Editing a minibinder against a blue copper domain

The target was a blue (type 1) copper domain-containing protein from Hyphomicrobiales.

Target sequence: MPVVEISQFKYNPPDLVIEVGDAVEWINRDASGHTATRIAAPTFDTGPLARNETSRAITFPSASDAAGFEYFCSPHPFMKGRIIVTLPGTNSASYSLSAATAHHEHLQSEE

Starting minibinder: QSYEYIIKKQIMEINKEFRKAMASGDEDLKKDGLILQNLMEDYLKEISKDKDSVMYKVISKVYEANKKEQEKFEKKLKAQ

In silico complex, binder last:
């Protein structure tokens, strides 16, 4: 099961690639409390995590586009993370490279 | 500019959390403040290509003002 570690006011990794049906847990290593919160569909919220607390597993039943599912820490909105959910059996390394390239081009075209 | 505005907003949010941490009575939260100050420095480096900009000058003054409080706390930690 993938685990995103929260430390130094960052999600580690900031961009996580998983397959459809995978679940994710967050663990907080900071003294400050943190969440992993997404208010757009698909919504999720770990609620506040104390130091060394692990969240409930959050399951991702549907694939994302290349931009992924962005989330943030509700008390610390400058903390951003993404979950990129691929179809089963895809080459995750190749998809991850393609997703990063597409995300960069998307940001430039929106300027 | 959209990029400049996004960076400014992030730095202001980081600064708010730094001040909250340093005002606490909790040494572990104050240590988080040191991490927040390092993060602010990283963002300041990202915009440092235009050191004559109003945004850079304003943000670096905020960073420098926080540095005095950061150094005071670091000195206290070393005295323990």
């Amino acid at each position: 099961m993938p685990v995103v570690e929260i430390s130094q006011f960052k999600y580690n990794p900031p961009d996580l690639v998983i397959e459809v049906g995978d679940a994710v847990e967050w663990i907080n290593r900071d003294a400050s409390g943190h969440t992993a919160t997404r208010i757009a569909a698909p919504t999720f919220d770990t609620g506040p995590l104390a130091r060394n607390e692990t969240s409930r597993a959050i399951t991702f039943p549907s694939a994302s586009d290349a931009a992924g599912f962005e989330y943030f820490c509700s008390p610390h909105p400058f903390m951003k993370g993404r979950i990129i959910v691929t179809l089963p059996g895809t080459n995750s390394a190749s998809y991850s490279l393609s997703a990063a390239t597409a995300h960069h081009e998307h940001l430039q075209s929106e300027e | 500019q959209s990029y400049e505005y996004i960076i400014k907003k992030q730095i202001m949010e980081i600064n708010k959390e730094f001040r909250k941490a340093m005002a606490s009575g909790d040494e572990d939260l104050k240590k988080d403040g040191l991490i927040l100050q390092n993060l602010m420095e990283d963002y300041l480096k990202e915009i440092s290509k235009d050191k004559d900009s109003v945004m850079y000058k304003v943000i670096s003054k905020v960073y420098e003002a926080n540095k005095k409080e950061q150094e005071k706390f670091e000195k206290k930690l070393k005295a323990q």

Every structure and binding effect described here was predicted by computation, and none is an experimental result.

We begin with Glu17Arg+Leu36Phe. The binder's Glu17, on helix 1, hydrogen-bonded to the target's His76, and Leu36, on helix 2, rested against the target's Phe9. The pair was predicted to be strongly harmful. The model could not place the variant reliably, and with a charge reversed and a side chain enlarged together, either could have been responsible.

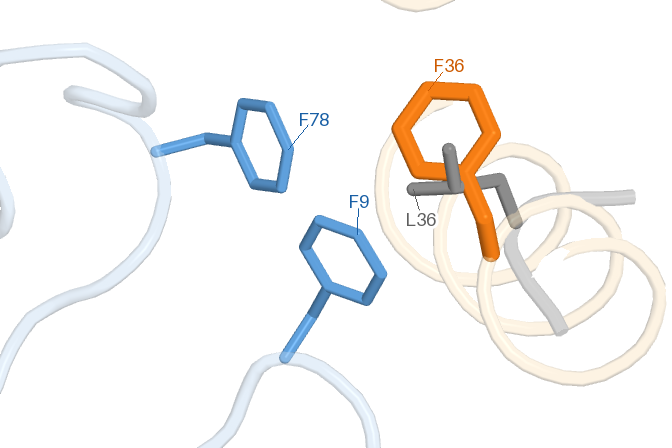
Leu36Phe beside the target's Phe9 and Phe78, with the old side chain in gray, the new one in orange and target residues in blue. The close-ups each come from a single predicted structure, whose polar contacts are dashed; the text goes by what most predictions agree on, which may be fewer bonds.

The second step was Glu13Ser+Leu36Ile. Glu13 hydrogen-bonded to the backbone of the target's Phe78, while Leu36 again started against Phe9. The predicted effect was severely deleterious, with no dependable binding arrangement. Serine may have been too short to reach, or isoleucine's branch near the backbone may have fitted poorly.

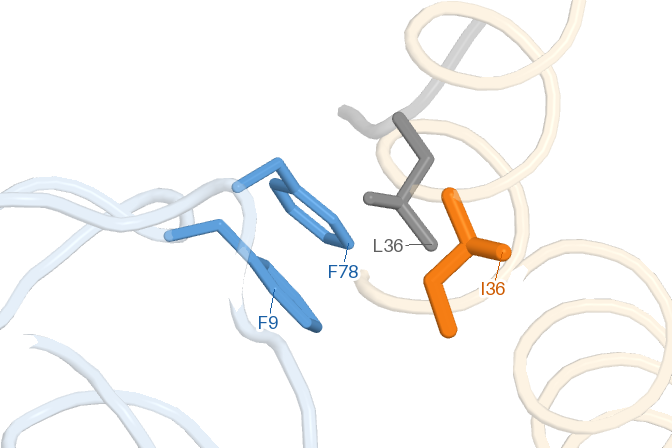
Leu36Ile with the target's Phe9 and Phe78.

Next came Glu13Leu alone, removing the group that bonded to the target's Phe78 backbone. This was predicted to be neutral, and the starting design remained the current lead. Leucine only grazed the target's Pro77 and Phe78, so the hydrogen bond appeared dispensable.

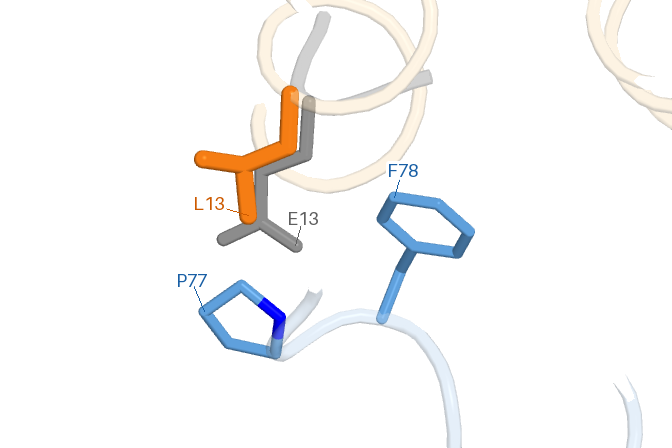
Glu13Leu near the target's Pro77 and Phe78.

Leu36Lys put a positive charge in place of the leucine touching the target's Phe9. It was predicted to be very harmful. No trustworthy complex emerged, plausibly because burying a charge in a greasy patch costs it its surrounding water.

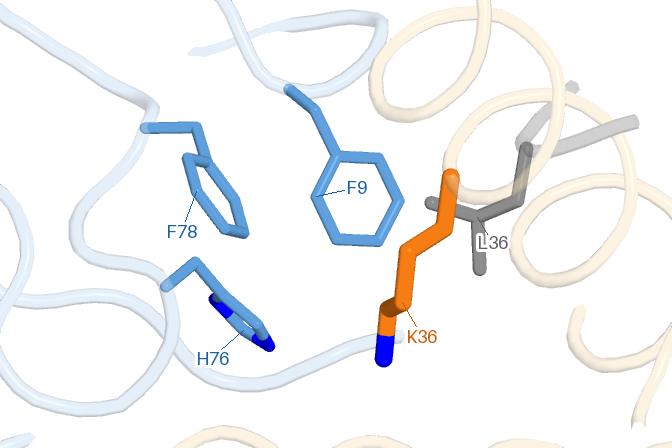
Leu36Lys among the target's Phe9, His76 and Phe78.

Glu13Gln swapped the acid bonded to the target's Phe78 backbone for an amide. The edit was predicted to be harmless but brought no gain. Glutamine kept the bond and leaned on the target's Pro77 and Phe78, suggesting that the charge mattered little.

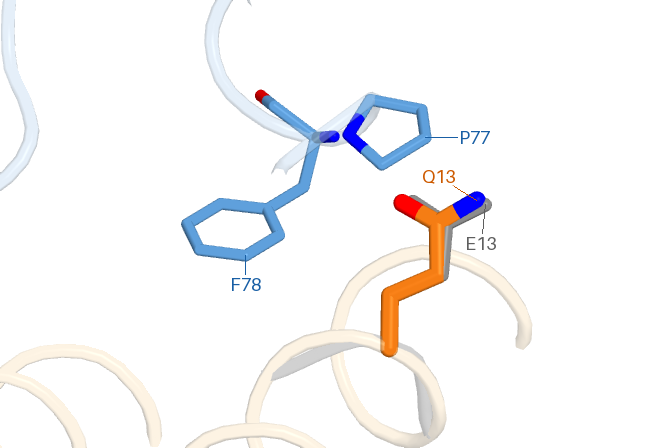
Glu13Gln by the target's Pro77 and Phe78, with the old binder laid onto the new pose.

The sixth step took Leu36Phe by itself, setting a ring where leucine met the target's Phe9. The prediction was strongly deleterious, again without a credible placement. This edit was therefore enough to account for the first step's result. Being hydrophobic evidently did not suffice here, and shape probably mattered too.

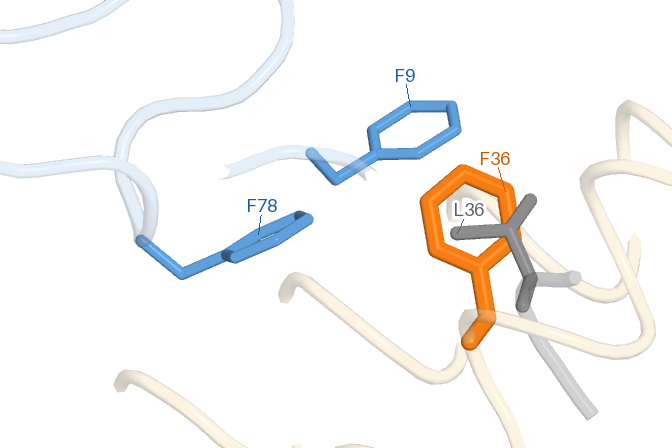
Leu36Phe next to the target's Phe9 and Phe78.

Ala21Leu enlarged a helix 1 residue that had no consistent contact with the target. It was predicted to be highly beneficial, and this design became the current lead. Leu21 only brushed the target's Phe9 and Ser32, but the binder's Ile35 now reached Phe9 as well. Such light contacts hardly explain so large a gain, though leucine may have filled a gap and steadied the helices around that ring.

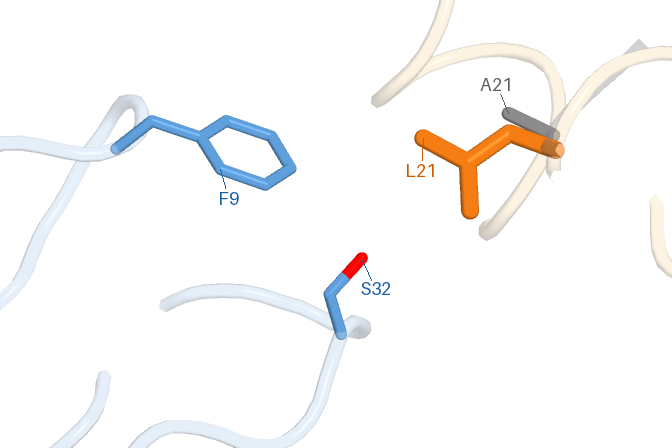
Ala21Leu near the target's Phe9 and Ser32.

On this new background, Glu13Leu again removed the bond to the target's Phe78 backbone. It was predicted to be neutral and was not kept. Leucine settled against the target's Pro77, perhaps an even trade of polar contact for nonpolar.

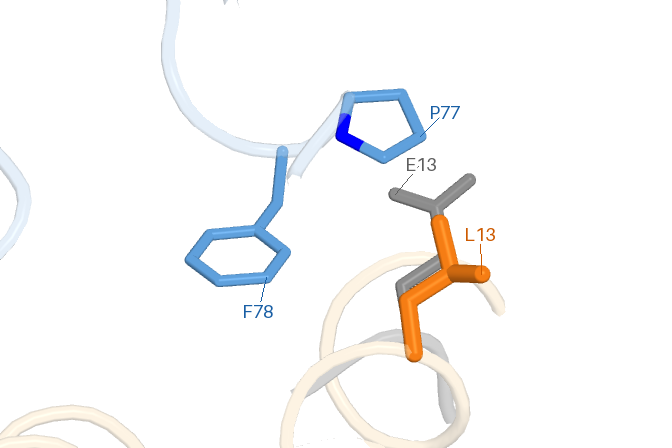
Glu13Leu with the target's Pro77 and Phe78.

Asp42Glu lengthened an acid on helix 2 that had no regular partner on the target. The predicted effect was neutral, leaving the current lead in place. Glu42 formed a salt bridge with the target's Lys10, while the binder's Leu29 lost touch with the target's Ser32. An exposed salt bridge competes with water, which may be why it earned nothing overall.

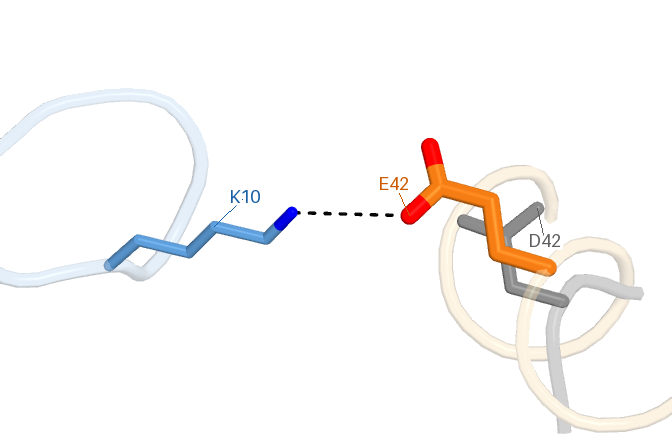
Asp42Glu and the target's Lys10.

Step ten was Glu13Leu+Asp32Tyr. Glu13 had its usual backbone bond. Asp32, on helix 2, touched the target's Phe9 and hydrogen-bonded to both side chain and backbone of its Ser32, despite lying near its like-charged Asp30. The combination was predicted to be markedly harmful. The binder shifted, with Leu13 against the target's Pro77 and Phe78. Tyr32 lay against Phe9, Asp30 and Ala31 and bonded to the Ala31 backbone, but the bonds to Ser32 were gone. Since Glu13Leu alone had been neutral, tyrosine was the likely cause: relieving the repulsion apparently did not repay the loss of a compact polar anchor.

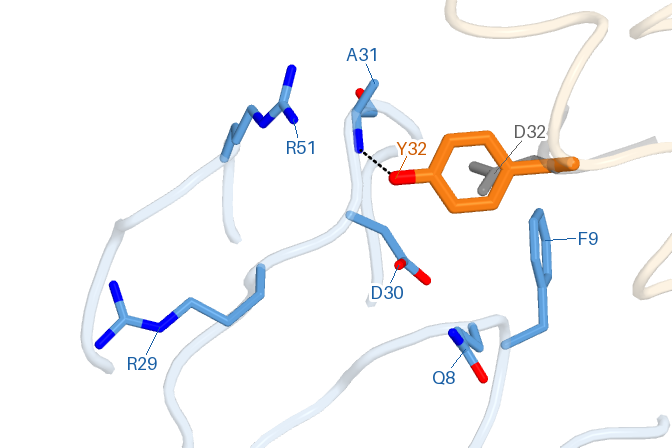
Asp32Tyr amid the target's Gln8, Phe9, Arg29, Asp30, Ala31 and Arg51, with the old binder laid onto the new pose.

Then came Leu29Glu+Leu36Ile. In the current lead, Leu29 on helix 2 covered the target's Ala31 and Ser32, and Leu36 met both Phe9 and Phe78. This pair was predicted to be strongly deleterious. Glu29 scarcely reached Ala31, while Ile36 still touched both rings. Lost nonpolar cover, a new acid near the target's Asp30 or a poorer isoleucine fit could each have contributed.

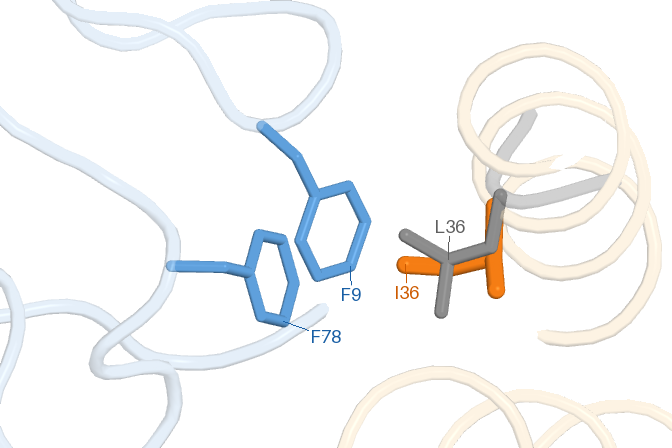
Leu36Ile with the target's Phe9 and Phe78.

Glu13Leu+Ile59Leu combined the familiar loss of the bond to the target's Phe78 with an edit on helix 3, where Ile59 had no lasting target contact. It was predicted to be helpful, and both edits passed into the current lead. Leu13 rested on the target's Pro77, and Leu59 stayed out of the interface. Glu13Leu alone had been neutral, which points to Leu59 or the combination. The contacts do not explain the gain, although better packing within the binder is possible.

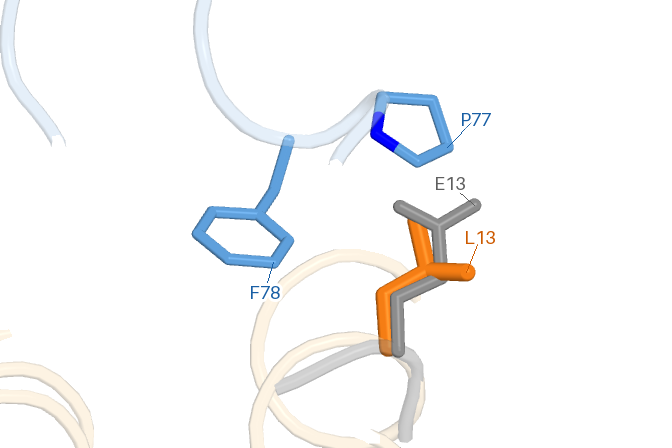
Glu13Leu by the target's Pro77 and Phe78, with the old binder laid onto the new pose.

Glu4Ala trimmed a residue near the start of helix 1 that did not engage the target. It was predicted to be harmless, with no advantage, and was dropped. The binder's placement shifted, but alanine also made no steady contact, as expected of a position outside the interface.

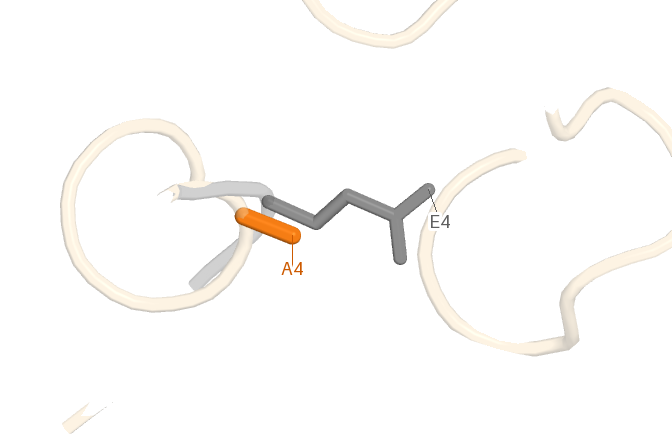
Glu4Ala, with no target residue close enough to be drawn.

Step fourteen was Asp28Lys+Leu36Tyr. Asp28, on helix 2, formed a salt bridge with the target's Arg51, and Leu36 touched Phe9 and Phe78. The prediction was heavily deleterious. Lys28 now faced a like charge in Arg51, and Tyr36 left Phe9 for His76 while keeping Phe78. The binder moved, and helix 1 found new contacts, but its Gln10 and Ile14 came off the target's Phe78. Repulsion and crowding were both plausible, and this step could not separate them.

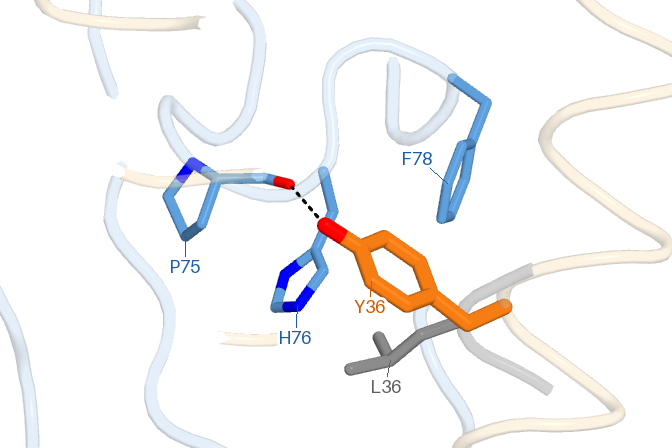
Leu36Tyr near the target's Pro75, His76 and Phe78, with the old binder laid onto the new pose.

Glu17Lys+Leu39Tyr changed the acid bonded to the target's His76 and a helix 2 leucine lying against Phe78. Together they were predicted to be very harmful. Lys17 still touched His76 but bonded to the target's Pro75 backbone instead. Tyr39 reached the target's Phe9, Lys10 and Phe78 and bonded to the backbone of Gln8 and Phe9, while the binder's Leu29 slipped off Ser32. New contacts were clearly no guarantee of improvement. The lost His76 bond or tyrosine's bulk may have outweighed them.

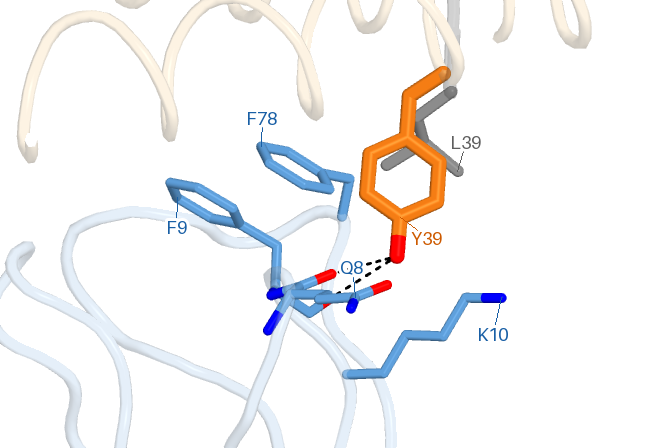
Leu39Tyr with the target's Gln8, Phe9, Lys10 and Phe78.

Next was Asp32Val+Tyr43Phe. Asp32 touched the target's Phe9 and hydrogen-bonded to Ser32 and the Ala31 backbone, whereas Tyr43, on helix 2, had no steady partner. The pair was predicted to be severely harmful, and the model found no convincing complex. Valine's side chain cannot make those bonds, so it was the likelier cause, though it was not tested alone.

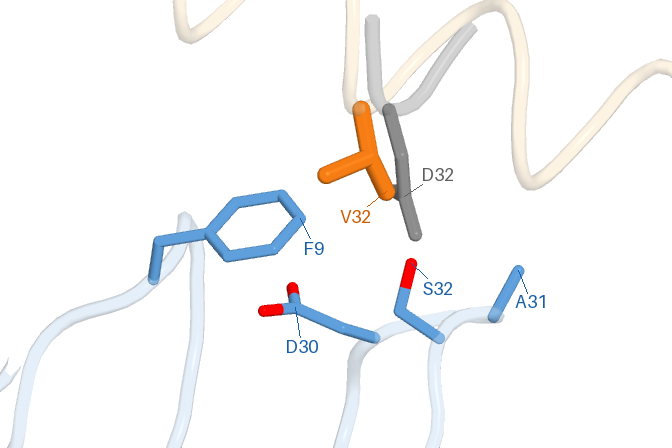
Asp32Val near the target's Phe9, Asp30, Ala31 and Ser32, with the variant laid onto the earlier design's pose.

Tyr43Asn replaced that same unengaged ring with a small amide. This was predicted to be neutral, and the current lead stood. Asparagine made no steady contact either. Tolerance of so large a change strengthened the suspicion that valine had caused the previous loss.

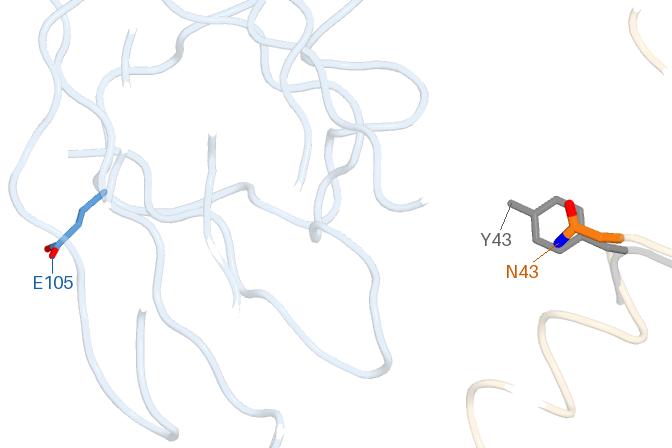
Tyr43Asn and the target's Glu105.

Gln10Asp placed an acid on helix 1, where glutamine lay against the target's Phe78. It was predicted to be beneficial and was carried into the current lead. Asp10 kept the Phe78 contact and added a salt bridge to the target's Lys80. The binder also shifted, and its Glu46 hydrogen-bonded to the target's His106. Pairing charges without giving up the ring contact probably drove the gain.

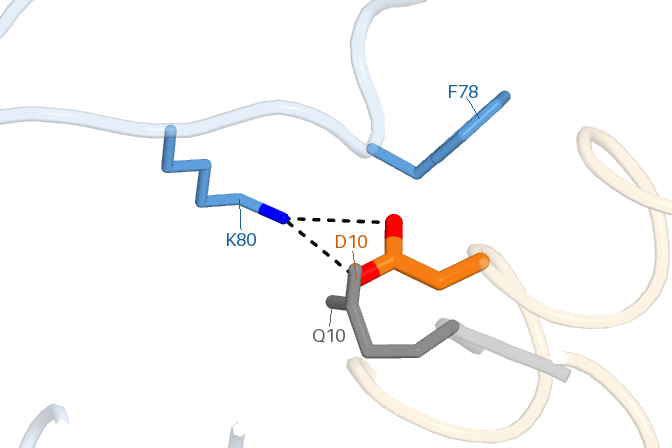
Gln10Asp with the target's Phe78 and Lys80.

Lys49Asp reversed a charge in a binder loop with no consistent target contact. The edit was predicted to be neutral and was not retained. Asp49 found no partner, and the bond from Glu46 to the target's His106 disappeared, suggesting that this bond contributed little.

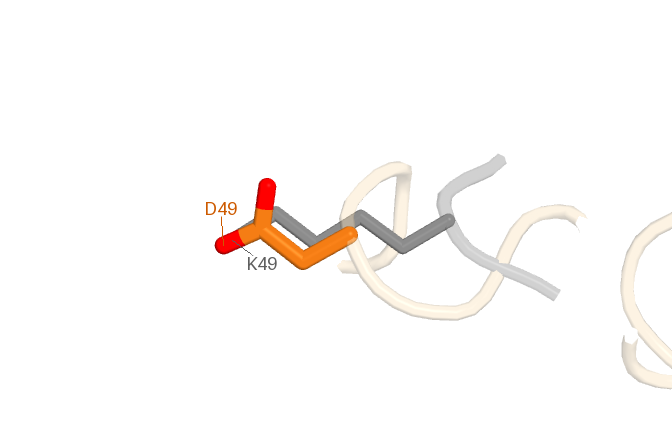
Lys49Asp, with no target residue near enough to be drawn.

The best design overall therefore carried Gln10Asp+Glu13Leu+Ala21Leu+Ile59Leu. It was predicted to be a large improvement on the start, with a confidently modelled interface.

Final sequence: QSYEYIIKKDIMLINKEFRKLMASGDEDLKKDGLILQNLMEDYLKEISKDKDSVMYKVLSKVYEANKKEQEKFEKKLKAQ

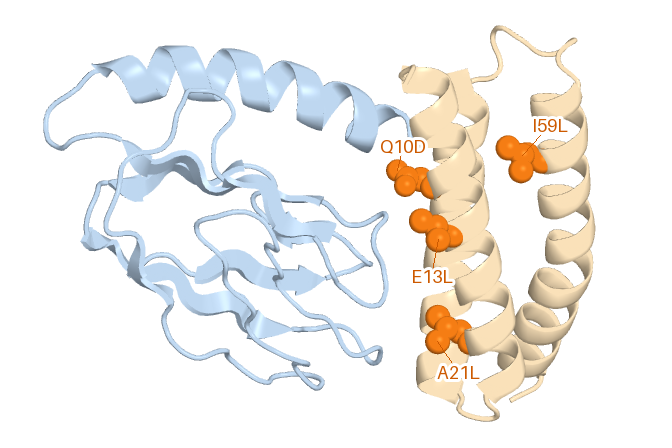
The whole final complex, with the target in pale blue, the binder in pale orange and the side chains that differ from the start as orange spheres.

So what does this target want? The predictions favor aliphatic side chains around its Phe9 and Phe78, supplied by the binder's Ile14, Leu36 and Leu39, with Ile35 against its Gln8 and Leu29 against its Ala31. Leucine at position 36 looked especially important, as every variant replacing it fared far worse. Leucine at position 21, on the edge of this patch, gave the largest predicted gain.

Around that core, the predictions favor binder acids with specific target partners: Asp10 with Lys80, Glu17 with His76, Asp28 with Arg51, and Asp32 with Ser32 and the Ala31 backbone. The case for the last three rests on paired edits and is less certain. Binder positions 4, 13, 42, 43 and 49 tolerated the single edits tried, and Leu59 helped in combination with Leu13 without touching the target.

The predictions argue against a ring or a positive charge at binder position 36 and, more tentatively, against isoleucine there, tyrosine at 32 or 39, losing the hydrogen bonds at 32, an acid at 29, and positive charges at 17 or 28. They favor preserving the fit around the two phenylalanines over simply adding contacts.